The starting design was a 117-residue nanobody aimed at a LytTR family DNA-binding domain-containing protein from Brevundimonas.

Target sequence: FWLAGERQRRVREPAPPATFEIRDGARRLRVPVRDIVAVSSAGNYVEFRLEDGRRPLMRATLASIEAALGAQGLIRVHRAWVIHPARVTALAPDGSGDWTVQLGDLAVPLSRRFPQALAALRTDAVPEAT

Starting nanobody: QVQLQESGGGLVQPGGSLRLSCAASGSGGFFAALGWYRQAPGKQRELVAAIGILGKAKYADSVKGRFTISRDNAKNTVYLQMNSLKPEDTAVYYCTAVNVLTLQRYWGQGTQVTVSS

Here is the predicted structure of the unmutated complex.
Amino acid sequence: FWLAGERQRRVREPAPPATFEIRDGARRLRVPVRDIVAVSSAGNYVEFRLEDGRRPLMRATLASIEAALGAQGLIRVHRAWVIHPARVTALAPDGSGDWTVQLGDLAVPLSRRFPQALAALRTDAVPEAT
Amino acid sequence: QVQLQESGGGLVQPGGSLRLSCAASGSGGFFAALGWYRQAPGKQRELVAAIGILGKAKYADSVKGRFTISRDNAKNTVYLQMNSLKPEDTAVYYCTAVNVLTLQRYWGQGTQVTVSS
């Protein structure tokens, strides 16, 4: 059922920030996704790098983190790294065909095997032909 | 689902200023590129300005020095500061964004900017 002619013009409150639950042993830590700078693989665990300096560990695969946080914009850049692209401060080639991604004080490799991540970080918003 | 919502359009006299904003609504994710295009009646849609994650901006020659694009990565929001507006700037202005994960491009509904006495 469609109400013809009516248009909503109200300024809506912003949605609450997305959060993610980190299970660090018996501890459950819920953090805003915007506070996750990067996630790295560490054996059978992943290590989160939070903006406040905390580094909780969680038993998980990096692939499962990529799947869970991809909708929120985190991207896989290396077999061992998922990053939040809003936290990137610089990108430079490293001379080997790979790249270094700077996330404030954290340097993370971007592998040439992840060309879509490189394209996303280097995109100039080139217009489509039409 | 992503929706881009423009605001800040309107009627302004020549020489005036407007600031356009565009924010994602819904479950938007993050965007590799944000930008503004415009279309005047009877003309093709043209790039006005675009900006990448690292802040590199690109401008149409016709707006260089008068318009400034910026983005707030934390808010997934892009802005266009338009100064020294001219009647030839009259158009519908469309926000556009490229999703960082899928590389899919999204378009806003457009906001009218009219520069007239």
């Amino acid at each position: 059922f469609w109400l013809a002619g009516e248009r909503q013009r109200r300024v809506r409150e912003p949605a609450p920030p997305a959060t993610f639950e980190i299970r660090d042993g018996a501890r459950r830590l819920r953090v805003p996704v915007r506070d996750i700078v990067a996630v790295s693989s560490a054996g059978n665990y992943v290590e989160f790098r939070l903006e406040d300096g905390r580094r909780p560990l969680m038993r998980a695969t990096l692939a499962s983190i990529e799947a869970a946080l991809g909708a929120q914009g985190l991207i896989r850049v290396h077999r061992a790294w998922v990053i939040h692209p809003a936290r990137v401060t610089a990108l430079a080639p490293d001379g080997s065909g790979d790249w270094t991604v700077q996330l404030g004080d954290l340097a993370v490799p971007l592998s040439r095997r992840f060309p879509q991540a490189l394209a996303a970080l280097r995109t100039d918003a080139v217009p489509e032909a039409t | 689902q992503v929706q881009l919502q423009e605001s800040g359009g309107g009627l302004v006299q020549p020489g005036g200023s407007l600031r356009l904003s565009c924010a994602a609504s819904g479950s938007g994710g993050f965007f590799a590129a944000l930008g503004w295009y415009r279309q005047a009646p009877g003309k093709q849609r043209e790039l006005v300005a675009a900006i990448g994650i690292l802040g590199k901006a690109k401008y149409a020659d016709s707006v260089k020095g008068r318009f400034t694009i910026s983005r707030d990565n934390a808010k997934n929001t892009v802005y266009l500061q338009m100064n020294s507006l001219k009647p030839e700037d009259t158009a519908v202005y469309y926000c556009t964004a490229v999703n960082v994960l899928t590389l899919q491009r999204y378009w806003g509904q457009g906001t009218q900017v009219t520069v007239s006495s």

Every structure and binding effect here was computed, not measured. Residues are numbered sequentially along each chain, not by an antibody scheme.

All three binding loops met the target, mostly through nonpolar contacts. In CDR1, Phe30 rested on target Pro85 and Ala86, Ala32 on target Ala120, and Ala33 on target Ala125. In CDR2, Ile53 met target Leu121, and Leu54 lay against target Val88 and Thr89. In CDR3, Val100 sat against target Gly73, Ile75 and Pro85, Leu101 against target Gly70, and Leu103 against target Gln116 and Ala120. The binder's Tyr37, Ala50 and Arg105 reached the target's C-terminal tail.

Each step mutated the current lead, the best design up to that point.

## Step 1: Ile53Val

The Ile53Val variant was predicted to bind less readily than the starting design. This CDR2 isoleucine had leaned on target Leu121, and with valine the nanobody could not be placed reliably. Valine is one carbon shorter, which may have loosened that hydrophobic contact.

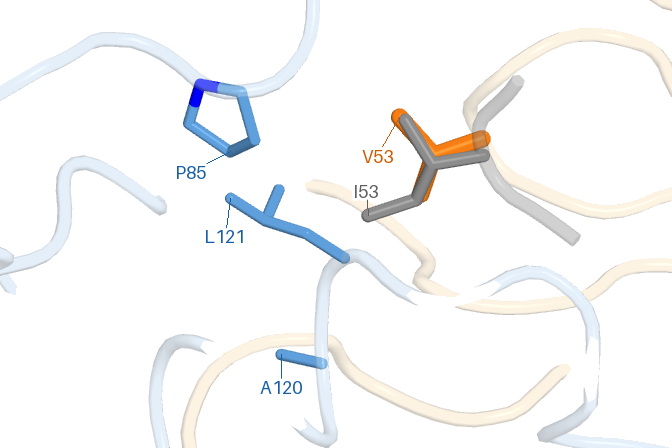
Ile53Val near target Pro85, Ala120 and Leu121, with the old side chain gray, the new one orange and the target's residues blue. Only one of the repeated predictions is pictured each time, with dashes for its possible hydrogen bonds; the description keeps to bonds found in a majority of the models.

## Step 2: Ala32Gly

With Ala32Gly, the computed verdict was a large impairment. The CDR1 alanine had touched Ala120 in a target helix, while the variant had no dependable binding mode. Glycine removes the methyl group and frees the backbone, and either could have unsettled the loop.

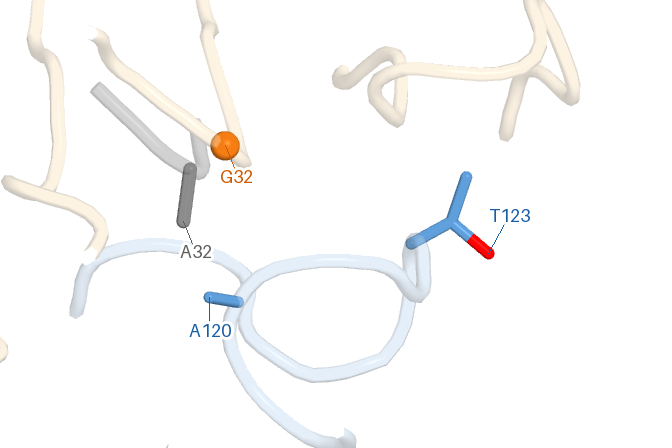
Ala32Gly beside target Ala120 and Thr123.

## Step 3: Ile53Val + Lys56Asn

For Ile53Val + Lys56Asn, predicted binding was higher, and the pair became the current lead. Val53 only grazed target Pro85, Ala120, Leu121 and Thr123. Also in CDR2, Lys56 had made no lasting contact, whereas Asn56 settled against target Asp124.

Since Ile53Val alone had hurt, the gain pointed to Asn56, at least alongside valine. A short polar side chain may have fitted beside the aspartate better than a long, mobile one.

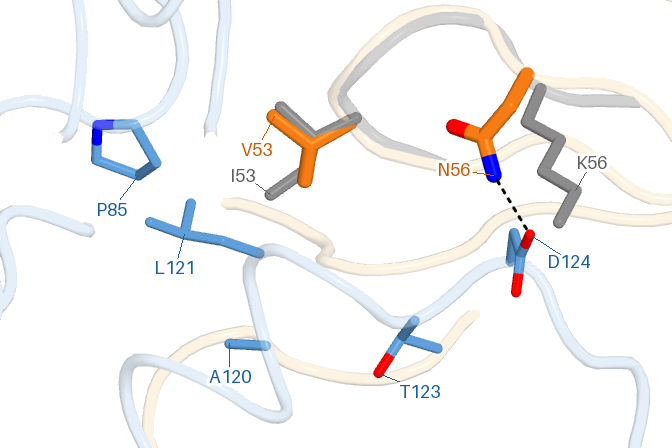
Ile53Val and Lys56Asn with target Pro85, Ala120, Leu121, Thr123 and Asp124.

## Step 4: Val100Gly

Val100Gly lowered the expected affinity sharply. The CDR3 valine had covered a nonpolar patch made of target Gly73, Ile75 and Pro85, and the variant's placement was uncertain. With its neighbouring residues as they stood, the loop apparently relied on that side chain.

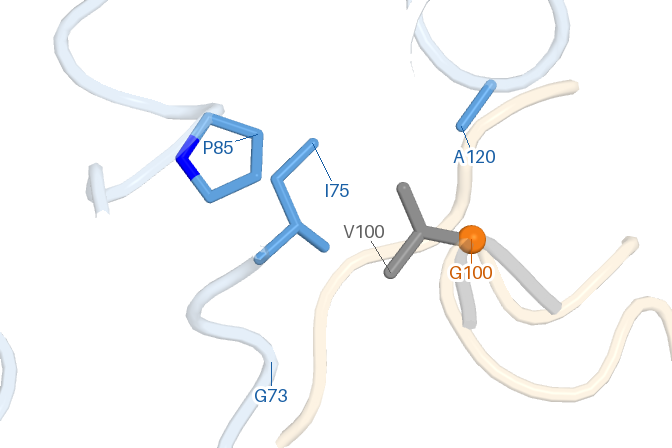
Val100Gly facing target Gly73, Ile75, Pro85 and Ala120.

## Step 5: Val100Tyr

Modelling Val100Tyr suggested much poorer binding. The valine's contacts with target Gly73, Ile75 and Pro85 again gave way to an unresolved position. Tyrosine offers plenty of nonpolar surface, but its ring was probably too large for the space.

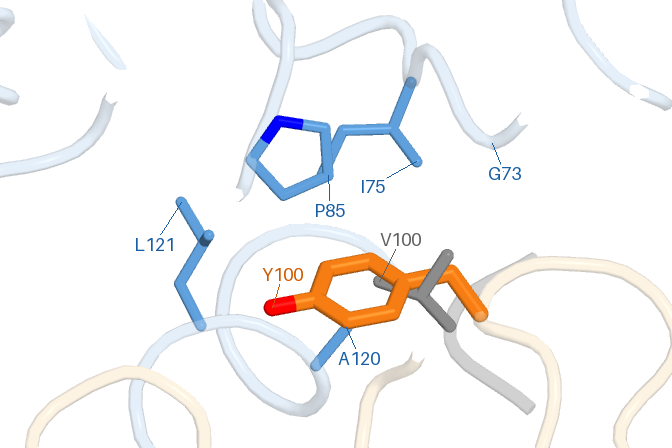
Val100Tyr among target Gly73, Ile75, Pro85, Ala120 and Leu121.

## Step 6: Asn56Arg

The Asn56Arg variant was predicted to associate far less readily than the current lead. Asn56 had rested on target Asp124, and although arginine could in principle form a salt bridge there, no convincing complex emerged. Both long, positive residues had now fared worse than asparagine, hinting that fit mattered more than opposite charge.

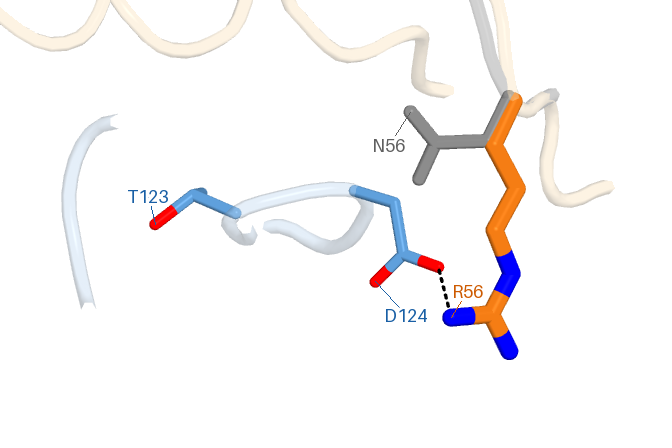
Asn56Arg next to target Thr123 and Asp124.

## Step 7: Gly29Ala + Phe30Leu + Gly52Arg

Introducing Gly29Ala + Phe30Leu + Gly52Arg badly impaired computed binding and left the docking unsettled. In CDR1, Gly29 had skimmed target Ala71, Gln72 and Gly73, and Phe30 had covered target Pro85 and Ala86. In CDR2, Gly52 had brushed target Thr123 and Asp124. Losing the ring or crowding either glycine site could have been responsible.

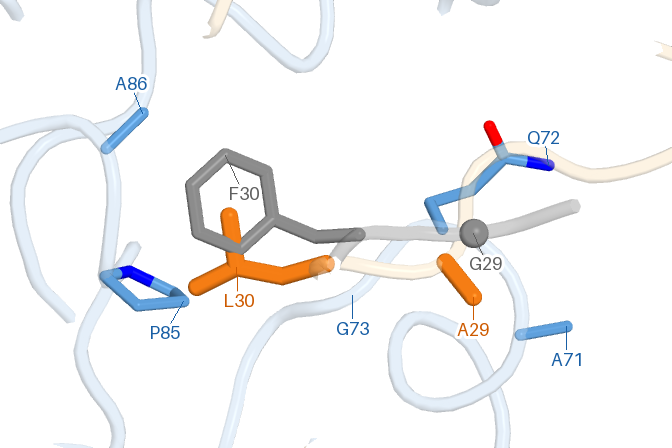
Phe30Leu and Gly29Ala, laid onto the earlier design's pose, near target Ala71, Gln72, Gly73, Pro85 and Ala86.

## Step 8: Gly29Phe + Phe30His

For Gly29Phe + Phe30His, predicted binding was much lower, with no trustworthy arrangement of the two chains. Phenylalanine added bulk where Gly29 had passed close to target Gln72, while histidine offered target Pro85 and Ala86 a smaller, more polar ring. Their effects could not be separated.

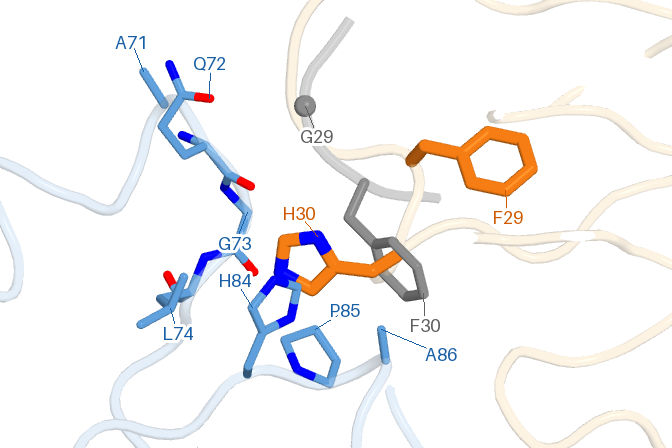
Phe30His and Gly29Phe, laid onto the earlier design's pose, near target Gln72, Gly73, His84, Pro85 and Ala86.

## Step 9: Phe30Tyr + Leu54Tyr + Leu103Arg

Phe30Tyr + Leu54Tyr + Leu103Arg cut the expected affinity steeply. The trio altered a nonpolar contact in each loop: Phe30 with target Pro85 and Ala86, Leu54 with target Val88, and Leu103 with target Ala120. The variant found no clear seat. Hydroxyls and a charge may have suited those surfaces poorly, though no one mutation could be blamed.

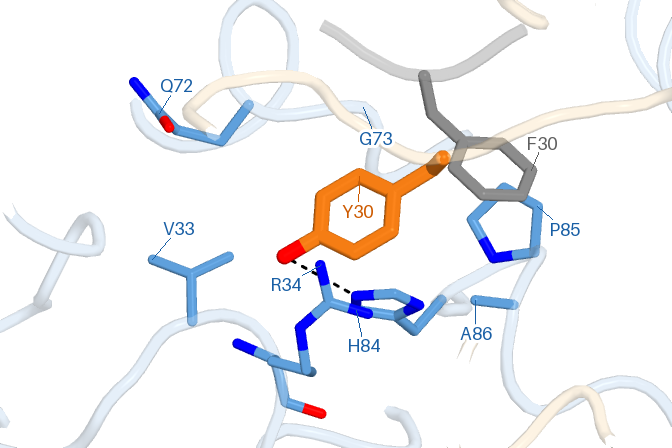
Phe30Tyr with target Gln72, Gly73, His84, Pro85 and Ala86 nearby.

## Step 10: Lys58Tyr

Modelling Lys58Tyr suggested poorer binding. The CDR2 lysine had lightly touched target Asp124 and Ala125, and tyrosine kept no consistent contact. A flexible, positive side chain may have been the better match for this acidic tail.

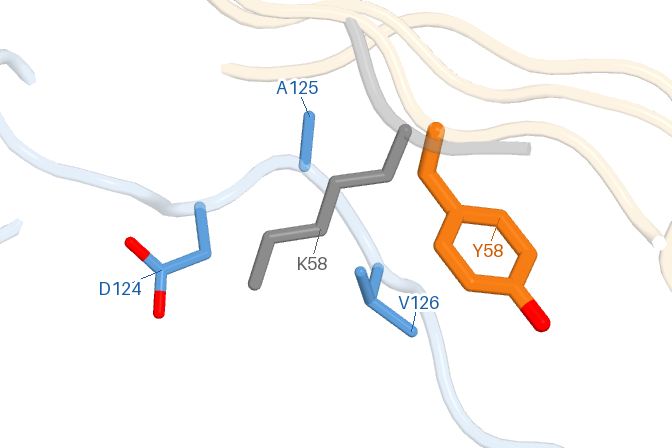
Lys58Tyr near target Asp124, Ala125 and Val126.

## Step 11: Val98Ile + Leu101Gly + Gln104Lys

The Val98Ile + Leu101Gly + Gln104Lys variant was predicted to bind more readily and became the current lead. All three mutations lay in CDR3. Ile98 reached target Pro127, which valine had not. Gly101 gave up leucine's contact with target Gly70 and just brushed target Gln116, while position 104 made no regular contact before or after.

The new hydrophobic contact or a more pliable loop might have helped, but the credit belonged to the group.

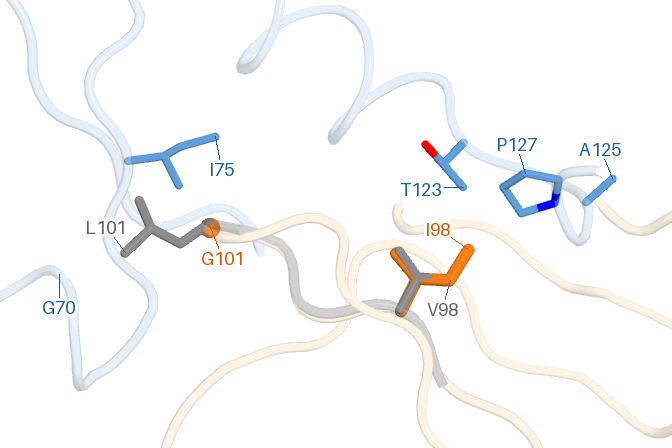
Leu101Gly and Val98Ile with target Gly70, Ile75, Thr123, Ala125 and Pro127.

## Step 12: Ala33Leu

With Ala33Leu, the computed verdict was little or no change, so the lead stayed. The CDR1 alanine had by now come to rest on target Thr123, and leucine met target Val126 instead. One contact seemed simply to have been traded for another.

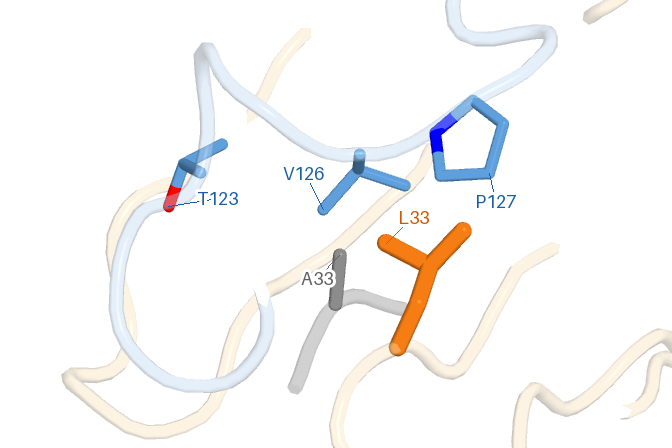
Ala33Leu beside target Thr123, Val126 and Pro127.

## Step 13: Ala33Ile

For Ala33Ile, predicted binding was lower. Isoleucine also exchanged target Thr123 for Val126, and the binder's Tyr37 gained a hydrogen bond to the backbone of target Pro127. These contacts did not explain the decline. Isoleucine branches closer to the backbone than leucine and may have been awkward in this pose.

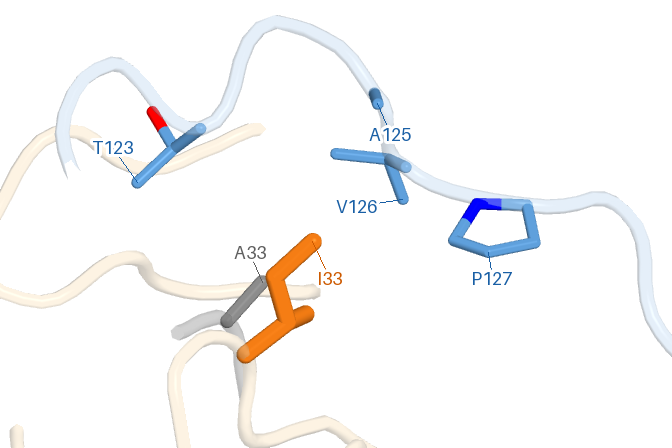
Ala33Ile beside target Thr123, Ala125, Val126 and Pro127.

## Step 14: Val100Gly

Val100Gly, tried on the updated lead, raised the expected affinity and was kept. Valine's hold on target Gly73, Ile75 and Pro85 dwindled to faint contact with target Ile75 and Ala120, and the nanobody shifted. Its Phe30 gained a backbone-to-backbone hydrogen bond with target Gln72 and contact with target His84. Its Tyr37 bonded to the backbone of target Pro127, while its Leu103 left target Ala120.

The same mutation had been very costly in step 4, and only the three CDR3 mutations of step 11 had intervened. Plausibly, adjacent glycines at 100 and 101 let the loop reseat in a way that one could not.

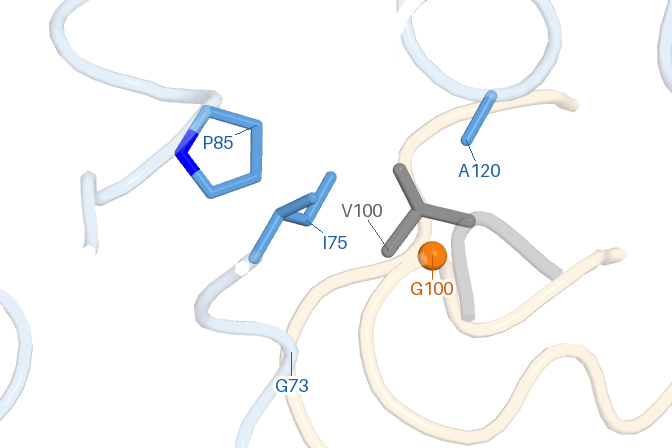
Val100Gly facing target Gly73, Ile75, Pro85 and Ala120.

## Step 15: Ala33Ile

Modelling Ala33Ile again suggested better binding, making this variant the current lead. In the shifted pose, Ala33 had only skimmed target Ala120, Arg122, Ala125 and Val126. Isoleucine pressed against target Ala120 and Val126, bridging helix and tail.

The framework engaged more of the tail too: Tyr37 met target Thr130, Gln44 met target Ala129, and Arg45 formed a backbone hydrogen bond with target Thr130. Meanwhile, the binder's Ala32, Val53 and Leu54 lost contact with target Ala120, Leu121 and Leu91, respectively. Only Gly100 distinguished this variant from step 13, so the shift had probably opened a space that isoleucine could fill.

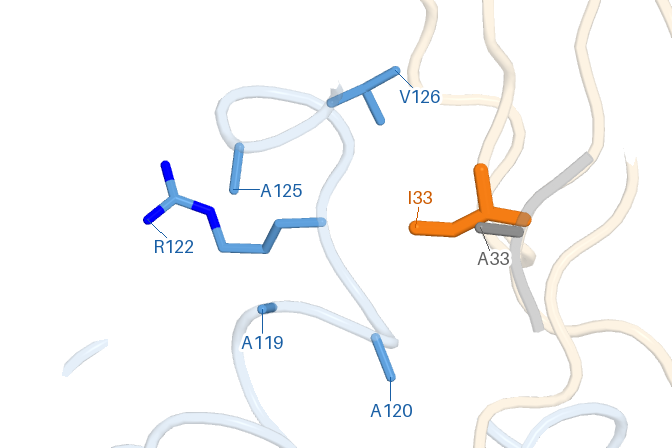
Ala33Ile among target Ala119, Ala120, Arg122, Ala125 and Val126.

## Step 16: Gly29Pro

The Gly29Pro variant was predicted to bind about as readily as the current lead and was not kept. Proline sat against target Gln72, where glycine had barely reached target Ala71 and Gln72. The binder's Ala32 regained target Ala120 and its Arg105 met target Pro127, but its Ile33, Tyr37 and Gln44 lost contacts along the tail. Gains and losses appeared to cancel.

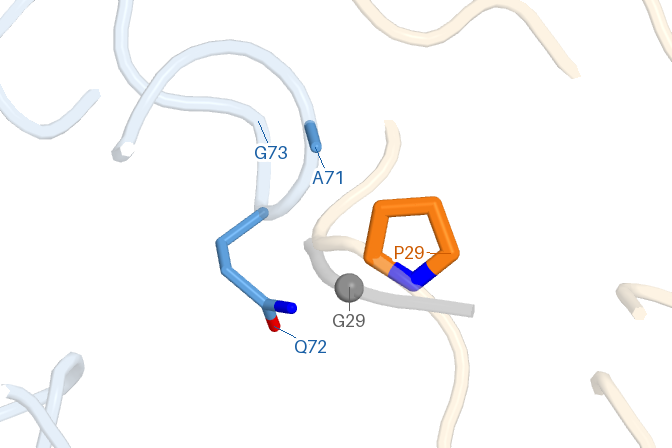
Gly29Pro near target Ala71, Gln72 and Gly73.

## Step 17: Gly101Leu

Introducing Gly101Leu severely impaired computed binding. Gly101 had lain lightly along target Gly70, Gly73, Leu74 and Ile75, and restoring leucine left the complex poorly defined. There was probably no room for it in the shifted pose. As in step 4, Gly100 paired with Leu101 fared badly, suggesting that the two positions were coupled.

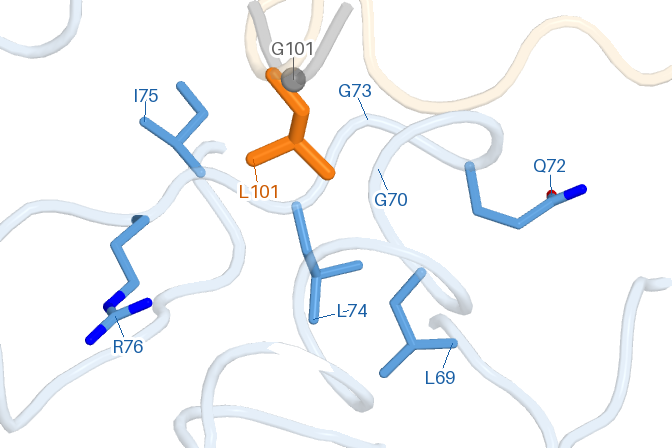
Gly101Leu, laid onto the earlier design's pose, near target Gly70, Gly73, Leu74 and Ile75.

## Step 18: Gly52Ala + Lys58Met

For Gly52Ala + Lys58Met, predicted binding was far lower, and no credible placement was found. Gly52 had grazed target Thr123. Lys58 had come to lie against the same threonine and hydrogen-bond to the backbone of target Asp124 and Val126. Methionine lacks the amino group for those bonds, but alanine's added methyl could also have crowded the tail.

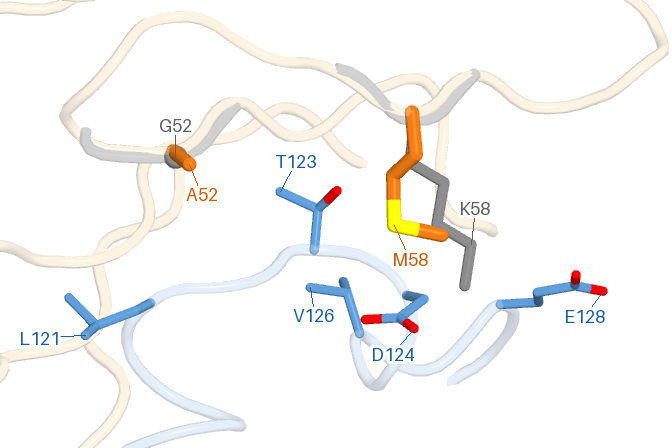
Lys58Met and Gly52Ala, laid onto the earlier design's pose, near target Thr123, Asp124, Val126 and Glu128.

## The final design

The best design overall came from step 15 and carried Ala33Ile + Ile53Val + Lys56Asn + Val98Ile + Val100Gly + Leu101Gly + Gln104Lys. It was predicted to bind far better than the start, with a confidently modelled interface.

Final nanobody: QVQLQESGGGLVQPGGSLRLSCAASGSGGFFAILGWYRQAPGKQRELVAAIGVLGNAKYADSVKGRFTISRDNAKNTVYLQMNSLKPEDTAVYYCTAINGGTLKRYWGQGTQVTVSS

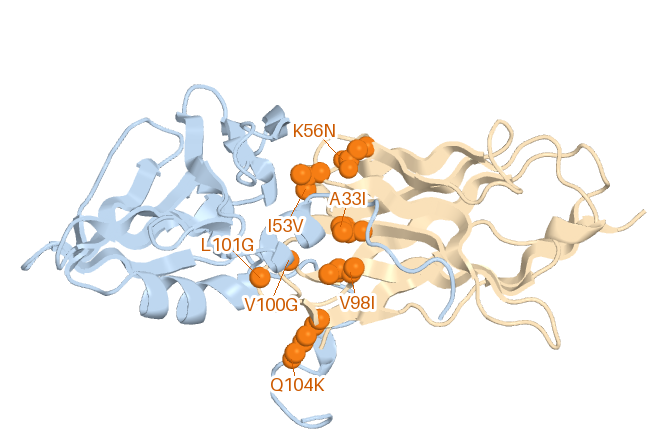
The whole final complex, with the target pale blue, the binder pale orange and the side chains that differ from the start as orange spheres.

## What this target wants

The predictions favored nonpolar side chains against the target's folded surface: Phe30 on target His84, Pro85 and Ala86, Val53 on target Pro85, and Leu54 on target Val88 through Ala90. Every variant replacing Phe30 did much worse, although each carried other mutations. CDR3 did best with glycines at both 100 and 101, while Asn99 hydrogen-bonded to the backbone of target Gly70 and Ala71 and Leu103 met target Gln116.

Along the target's tail, they favored hydrophobic cover for Val126, supplied by the binder's Ile33, Leu47 and Ala50, together with partners for the exposed backbone. The binder's Lys58, Tyr37, Leu47 and Arg45 provided those hydrogen bonds, and its Trp107 lay against target Thr130. Asparagine was preferred at binder position 56, though it was not among the final contacts.

They disfavored glycine at binder position 32, arginine at 56, tyrosine at 58 or 100, and Leu101 beside Gly100, and gave no encouragement to enlarging Gly52. Above all, the preferences depended on context: Gly100 helped only after the rest of CDR3 had changed, and Ile33 only once Gly100 was in place.